Nanobody variants against a Bradyrhizobium phage tail protein

The surface this nanobody covers on its target, a Bradyrhizobium phage tail protein, is assembled from helices, strands and loops, with aliphatic and aromatic side chains lying among acidic ones. All structures and binding effects described here are computed estimates, which only experiments could confirm.

Target sequence: MPVGEYVSPDGRLKFLVTCPDGDWTVGFDGFPWHTHGSILAELSGQDEISAVERFLADLIGNVSVIALTRISGELTSVWVTDDPQGALRDCRKYGQDDETVEFRLWNGTRVDI

Starting nanobody: EVQLVESGGGLVQPGRSLTLSCAASGFTASYVIMGWYRQAPGKQRELVAAILGGGTYYADSVKGRFTISRDNAKNSIYLQMNSLRPEDTALYYCALDSSHGINSDYRGAYYWGQGTQVTVSS

Folding the sequences together gives this model.
Amino acid sequence: MPVGEYVSPDGRLKFLVTCPDGDWTVGFDGFPWHTHGSILAELSGQDEISAVERFLADLIGNVSVIALTRISGELTSVWVTDDPQGALRDCRKYGQDDETVEFRLWNGTRVDI
Amino acid sequence: EVQLVESGGGLVQPGRSLTLSCAASGFTASYVIMGWYRQAPGKQRELVAAILGGGTYYADSVKGRFTISRDNAKNSIYLQMNSLRPEDTALYYCALDSSHGINSDYRGAYYWGQGTQVTVSS
Repeated sequence: MPVGEYVSPDGRLKFLVTCPDGDWTVGFDGFPWHTHGSILAELSGQDEISAVERFLADLIGNVSVIALTRISGELTSVWVTDDPQGALRDCRKYGQDDETVEFRLWNGTRVDI
Repeated sequence: EVQLVESGGGLVQPGRSLTLSCAASGFTASYVIMGWYRQAPGKQRELVAAILGGGTYYADSVKGRFTISRDNAKNSIYLQMNSLRPEDTALYYCALDSSHGINSDYRGAYYWGQGTQVTVSS
């Protein structure tokens, strides 16, 4: 798995794959959500490198659903969700008054909930 | 049915310790990311600590003072809170994670418990 930057086809998202001190760490550039090879390995039952490769392949292959949260129109959070309906519900229940969430695939395709 | 039940909260003096427990049912806790979150009045729920397998993650404000752990035989997670401060006063919740990773707040968490109150005051 090469360390690198992966830019979405519409240029709006950049996904970073890093391995500082052997700790595979991945997330969207500029946002707080991230995950680790150790987390992905435990969730999948694979070794860390294979787990990171599978996660990246699902993301770039438009399998993974990406949640985007805006506050006052400003994009403040980007993460991968297994439960977009739950994310929408929680945004309405726990979010700020001007907070919204929308969902997309890596290629920019809108995911309607 | 998925259920999470928090317990162990209470009123304690600054510098003391508490252990919170979260009993899970309806799923196997060792196969999911679980976390402890807290909510002080007027604030959003924030992540305190998360665990999956042997990996643990902590908010900067609690690192070195709090320890998250799991007991697979009891299908439970715990939060050992040492050196408690008044700013740790909050309603503490456990929740599952649907993001495969770490967020700093409520985003990505689900199946929330009812919460257990921790109050730290002189």

Residues are numbered sequentially along each chain, not by an antibody scheme. Each candidate is made from, and compared with, the best design so far, initially the starting nanobody.

1. Q: Asn103, in the binder's CDR3 loop, rests against target Trp33. What does Asn103→Met do?
A: It is expected to reduce affinity. The model cannot place this candidate reliably, so contacts offer no explanation, and Asn103 stays.

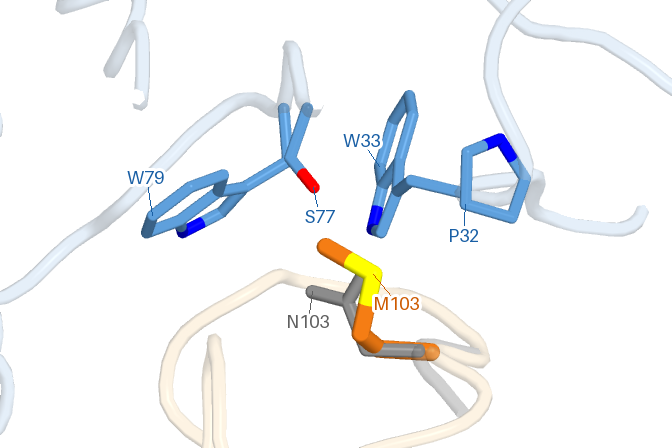
Asn103→Met beside target Pro32, Trp33, Ser77 and Trp79, with the old side chain gray, the new one orange and target residues blue. In every panel, a dashed line is a polar contact in that particular model; only those that persist from model to model count as bonds in the text.

2. Q: Ile102 in CDR3 lies against target His34 and Ile39, and forms a backbone-to-backbone hydrogen bond with that histidine. How does Ile102→Ser fare?
A: Predicted binding is far weaker, with no dependable binding arrangement. Serine has the same backbone groups, so the loss probably comes from removing isoleucine's hydrophobic bulk.

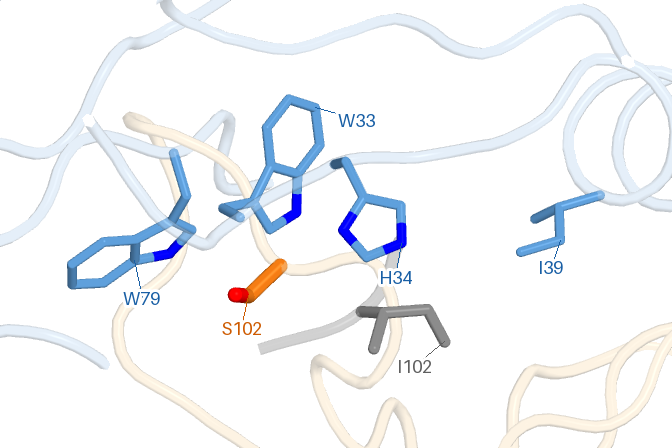
Ile102→Ser, overlaid on the earlier pose, near target Trp33, His34 and Ile39.

3. Q: His100 in CDR3 touches target Leu43, hydrogen-bonds to Asp82 and makes a backbone hydrogen bond to Thr35. What follows from His100→Arg?
A: The replacement is expected to enhance affinity and is carried forward. Arginine keeps these partners, reaches target Phe55 and forms a salt bridge with Asp82. A long hydrocarbon stem ending in a positive charge seems well suited to a site with both nonpolar and acidic residues.

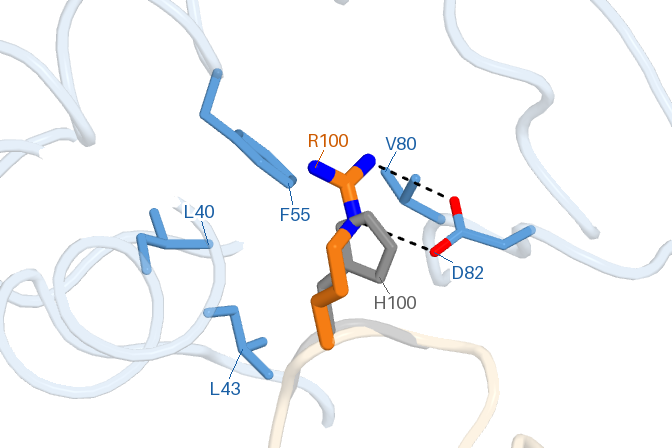
His100→Arg among target Leu43, Phe55 and Asp82.

4. Q: Ser104 in CDR3 only grazes target Pro32. Does Ser104→Asp matter?
A: By the model, this candidate is much less likely to bind. The aspartate finds no lasting partner on the target. Its charge may be unwelcome near an acidic surface, or it may disturb the loop, but the contacts do not settle this.

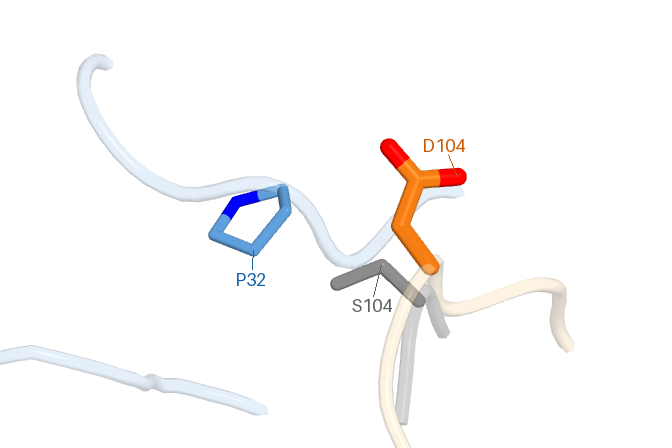
Ser104→Asp near target Pro32.

5. Q: In the binder's CDR2, Tyr57 leans on target Ile39. What happens with Tyr57→Asn?
A: This is expected to hurt considerably, and the nanobody's placement becomes uncertain. A small polar amide is probably a poor substitute for an aromatic ring against this hydrophobic helix residue.

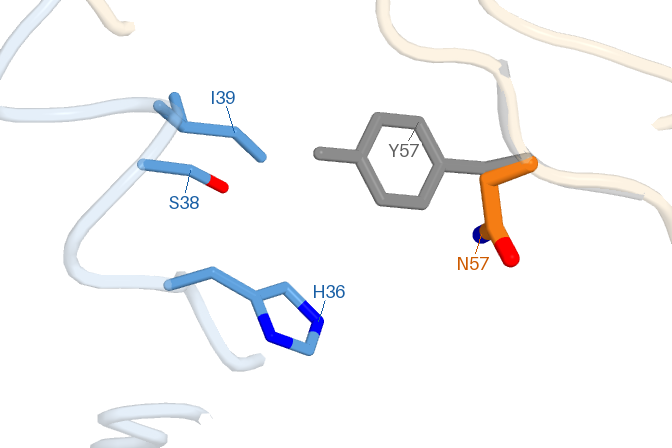
Tyr57→Asn, superimposed on the earlier pose, with target His36, Ser38 and Ile39.

6. Q: Binder Arg100 pairs with target Asp82, contacts Leu43 and Phe55, and has a backbone hydrogen bond to Thr35. How does Arg100→Tyr compare?
A: Predicted binding is much weaker. Tyrosine keeps the backbone bond and touches target Phe55, Val80 and Asp82, but gives up the salt bridge and Leu43. Nearby, binder Ser99 trades its packing against target Trp33 for a backbone hydrogen bond. The ring apparently cannot make up for the missing charge pair.

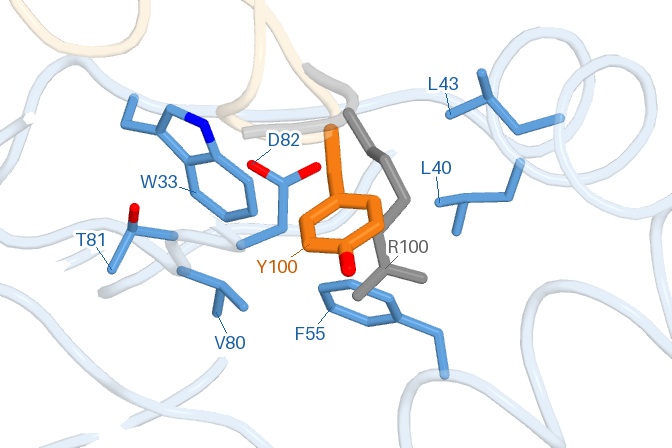
Arg100→Tyr with target Trp33, Leu43, Phe55, Val80 and Asp82.

7. Q: Asn103→Val puts a short, branched side chain where the binder's asparagine meets target Trp33. What is the effect?
A: It is expected to reduce affinity sharply. No trustworthy complex emerges, so the cause is unclear, though the polar amide may help CDR3 hold its shape in a way that neither valine nor methionine can.

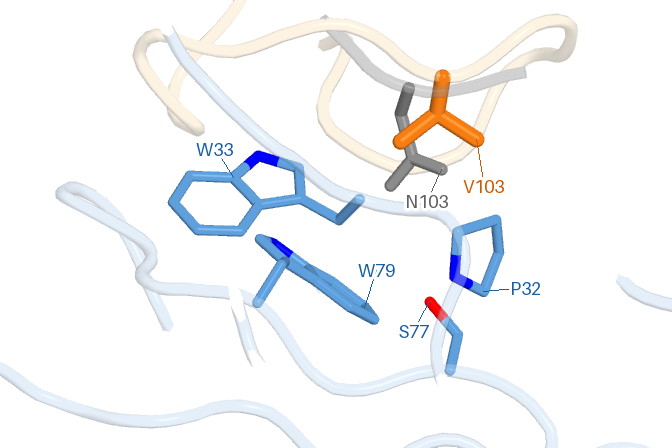
Asn103→Val near target Pro32, Trp33 and Trp79.

8. Q: What about Arg100→Leu, an aliphatic replacement for the binder residue that meets target Thr35, Leu43, Phe55 and Asp82?
A: The model makes this candidate far less likely to bind. Leucine retains the backbone bond to Thr35 and still touches Asp82, but has no salt bridge and reaches neither Leu43 nor Phe55. Length and charge both appear to matter, and Arg100 stays.

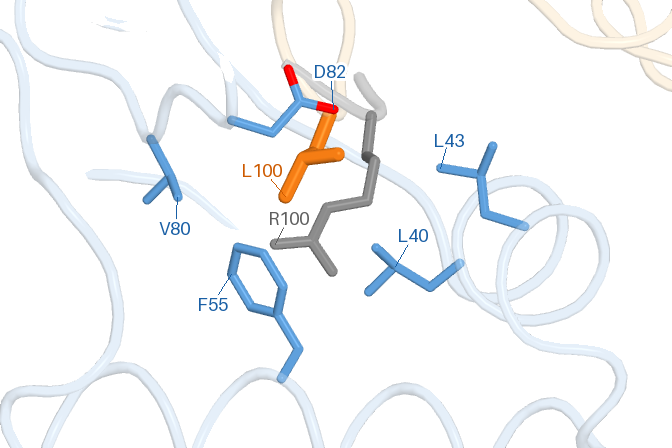
Arg100→Leu among target Leu43, Phe55 and Asp82.

9. Q: Gly108 in CDR3 makes only glancing contact with target Trp79. What comes of Gly108→Glu?
A: Much weaker binding is predicted, and the model settles on no reliable pose. The loop may need glycine's flexibility or small size, or the added negative charge may be repelled by the target's acidic groups.

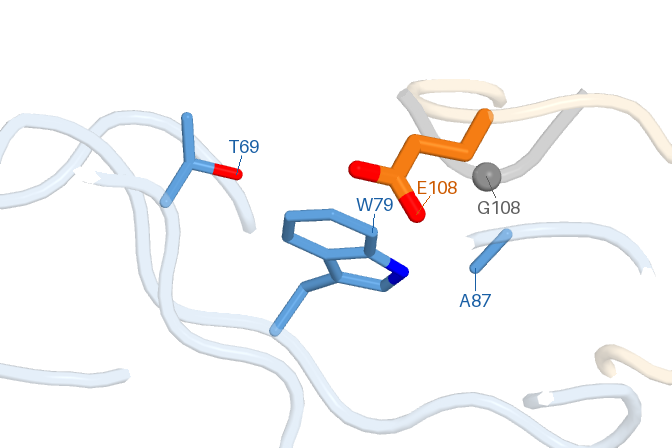
Gly108→Glu, overlaid on the earlier pose, beside target Thr69, Trp79 and Ala87.

10. Q: Tyr57→Asp exchanges the CDR2 ring that touches target Ile39 for a carboxylate. Which way does the prediction move?
A: The replacement is expected to hurt badly, leaving the binding geometry unresolved. As with asparagine, a short polar side chain probably cannot supply the nonpolar surface that tyrosine offers.

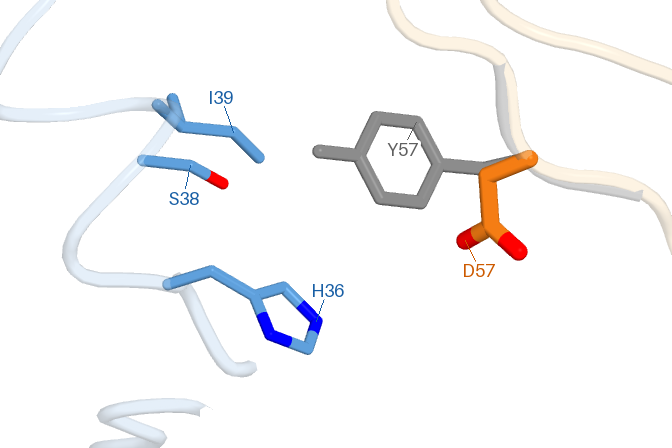
Tyr57→Asp, placed on the earlier pose, near target His36, Ser38 and Ile39.

11. Q: Ser99 in CDR3 sits against target Trp33 and Trp79, hydrogen-bonding to the former. What does Ser99→Leu bring?
A: A large drop in affinity is expected, and the model cannot position the binder with confidence. Leucine lacks the hydroxyl and may be too bulky for the space beside the tryptophans.

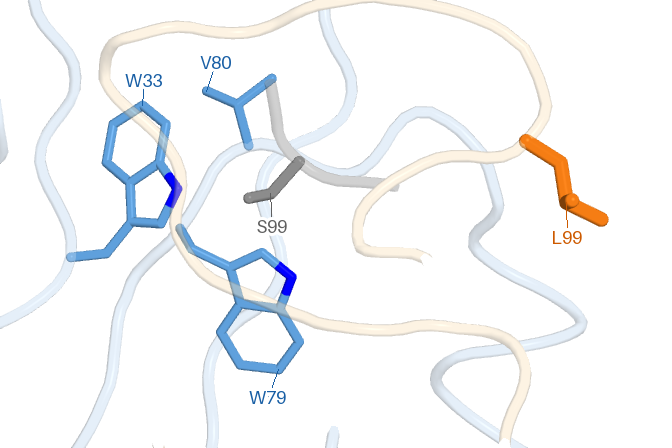
Ser99→Leu, superimposed on the earlier pose, with target Trp33, Trp79 and Val80.

12. Q: Gly55 in CDR2 has no consistent contact with the target. How does Gly55→Ile turn out?
A: It is expected to help, and it joins Arg100 in the best design so far. Isoleucine settles against target Ser38 and Ile39, while the binder's framework Trp112 gains a hydrogen bond to target Asp90. Covering more of the helix with a nonpolar side chain plausibly accounts for the gain.

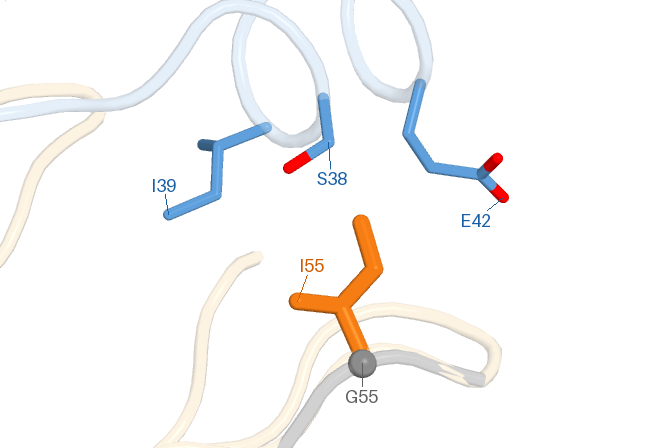
Gly55→Ile beside target Ser38, Ile39 and Glu42.

13. Q: Tyr110 in CDR3 lies against target Asp83. What is the result of Tyr110→Ser?
A: Predicted binding is stronger, and Ser110 is kept. Serine merely brushes target Asp83 and Asp90, so added contact does not explain the result. Perhaps a small polar residue leaves these acidic groups better hydrated than a bulky ring does.

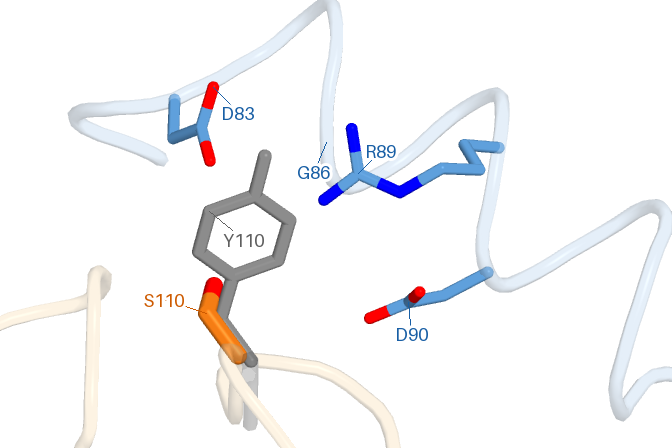
Tyr110→Ser near target Asp83, Arg89 and Asp90.

14. Q: Gly101 in CDR3 lightly skims target Trp33, His34 and Thr35. What does the added methyl group of Gly101→Ala do?
A: The candidate is less likely to bind, by the model. Alanine presses on target Trp33 and Thr35, and binder Ile33, Ser99 and Arg100 gain interactions with target Leu43, Trp33 and Leu40, respectively. However, binder Ile102 loses its backbone bond and packing with target His34, and binder Asn103 leaves Trp33. Glycine probably allows a loop shape worth more than the added contacts.

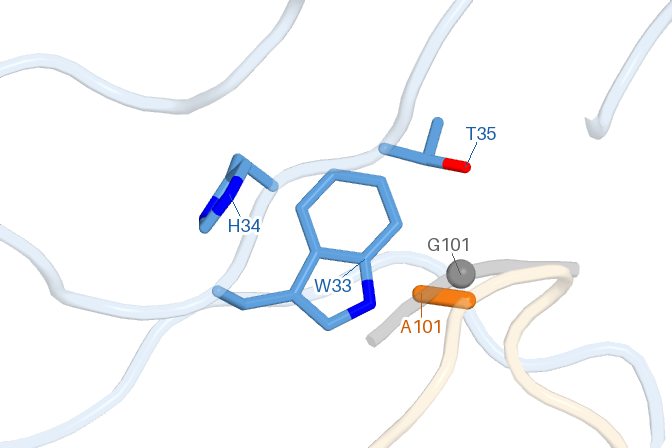
Gly101→Ala alongside target Trp33, His34 and Thr35.

15. Q: Tyr106 in CDR3 nestles against target Asp90, Cys91, Tyr94 and Gly95 and hydrogen-bonds to Glu99. How does Tyr106→His perform?
A: It is expected to reduce affinity greatly. The nanobody shifts, histidine holds no stable contact, and framework Arg45 parts from target Tyr94. The smaller ring probably cannot both cover the helix and reach Glu99.

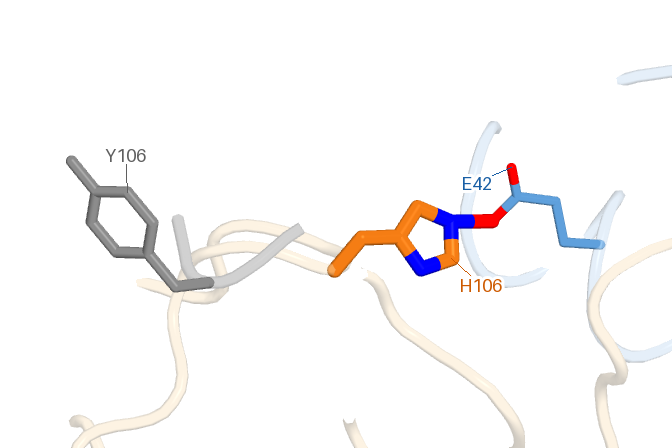
Tyr106→His, with the old binder overlaid on the new pose and target Glu42 drawn.

16. Q: Asn103→Leu gives the binder a similarly shaped but nonpolar side chain at its contact with target Trp33. What does the model say?
A: Predicted binding is far weaker. Leucine still touches Trp33, although binder Ile55 loses contact with target Ile39. Together with methionine and valine, this suggests that asparagine's polarity or backbone preferences matter beyond simple contact with the ring.

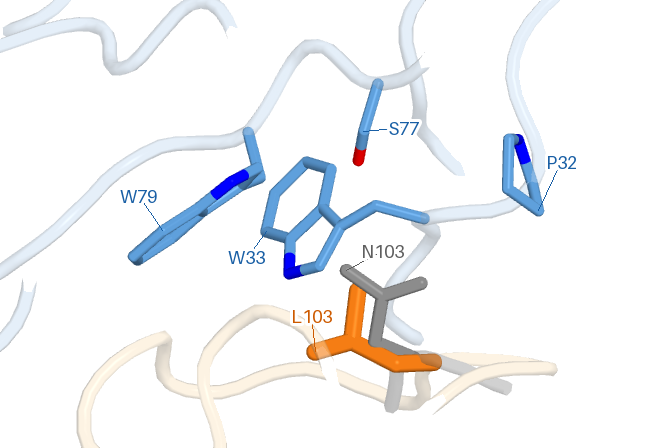
Asn103→Leu beside target Pro32, Trp33 and Trp79.

17. Q: Binder Tyr106 spans target Asp90, Cys91, Tyr94 and Gly95 and bonds to Glu99. Where does Tyr106→Val lead?
A: This is expected to hurt severely, and no convincing bound arrangement is found. Valine, like histidine, lacks tyrosine's reach and hydroxyl, which may explain both outcomes.

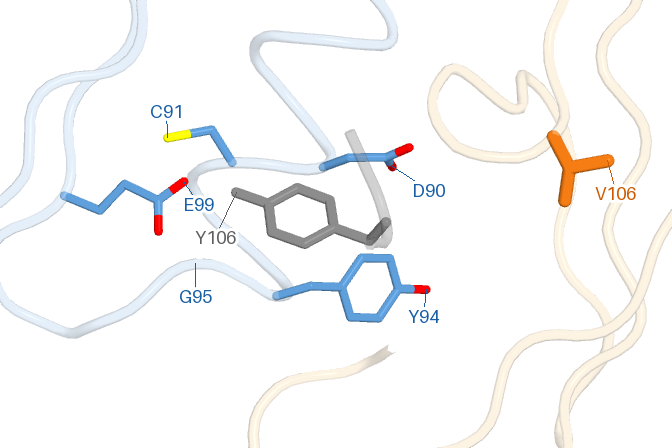
Tyr106→Val, overlaid on the earlier pose, with target Asp90, Cys91, Tyr94, Gly95 and Glu99.

The best design overall carries Gly55→Ile/His100→Arg/Tyr110→Ser. Its predicted binding is far stronger than that of the starting nanobody, and its interface is modelled with confidence.

Final sequence: EVQLVESGGGLVQPGRSLTLSCAASGFTASYVIMGWYRQAPGKQRELVAAILGGITYYADSVKGRFTISRDNAKNSIYLQMNSLRPEDTALYYCALDSSRGINSDYRGASYWGQGTQVTVSS

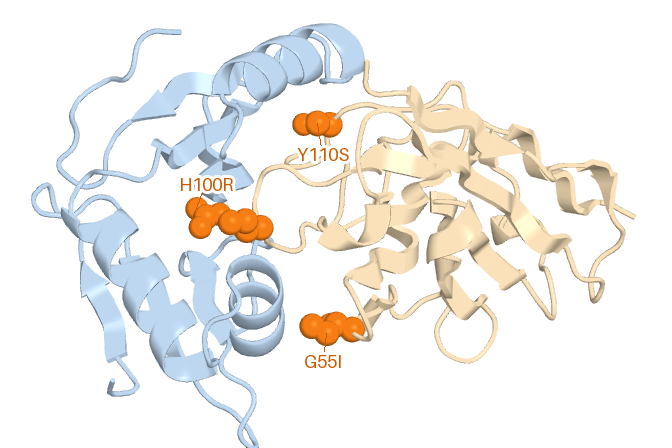
The whole final complex, with the target pale blue, the binder pale orange and the side chains from Gly55→Ile/His100→Arg/Tyr110→Ser as orange spheres.

What, then, does this target want from a binder? The predictions favor an interface carried mainly by CDR3. Binder position 100 does best with a long, positive side chain that reaches target Phe55 and pairs with Asp82. Position 106 favors tyrosine, lying along the helix around target Tyr94 and bonding to Glu99. Between them, the model prefers a small hydroxyl side chain at 99, hydrophobic isoleucine at 102 and asparagine at 103. Binder Arg107 also forms a salt bridge with target Glu99, though no candidate tests it.

In CDR2, the predictions favor nonpolar cover for target Ile39, which Ile55 supplies alongside Leu52. Binder Tyr57 is preferred to short polar residues, although it is not among the final design's main contacts. At binder position 110, serine is favored over tyrosine.

The changes to avoid in the binder, by the model, are acidic residues at 57, 104 or 108, aliphatic replacements at 103, extra bulk at 99 or 101, and smaller side chains at 102 or 106.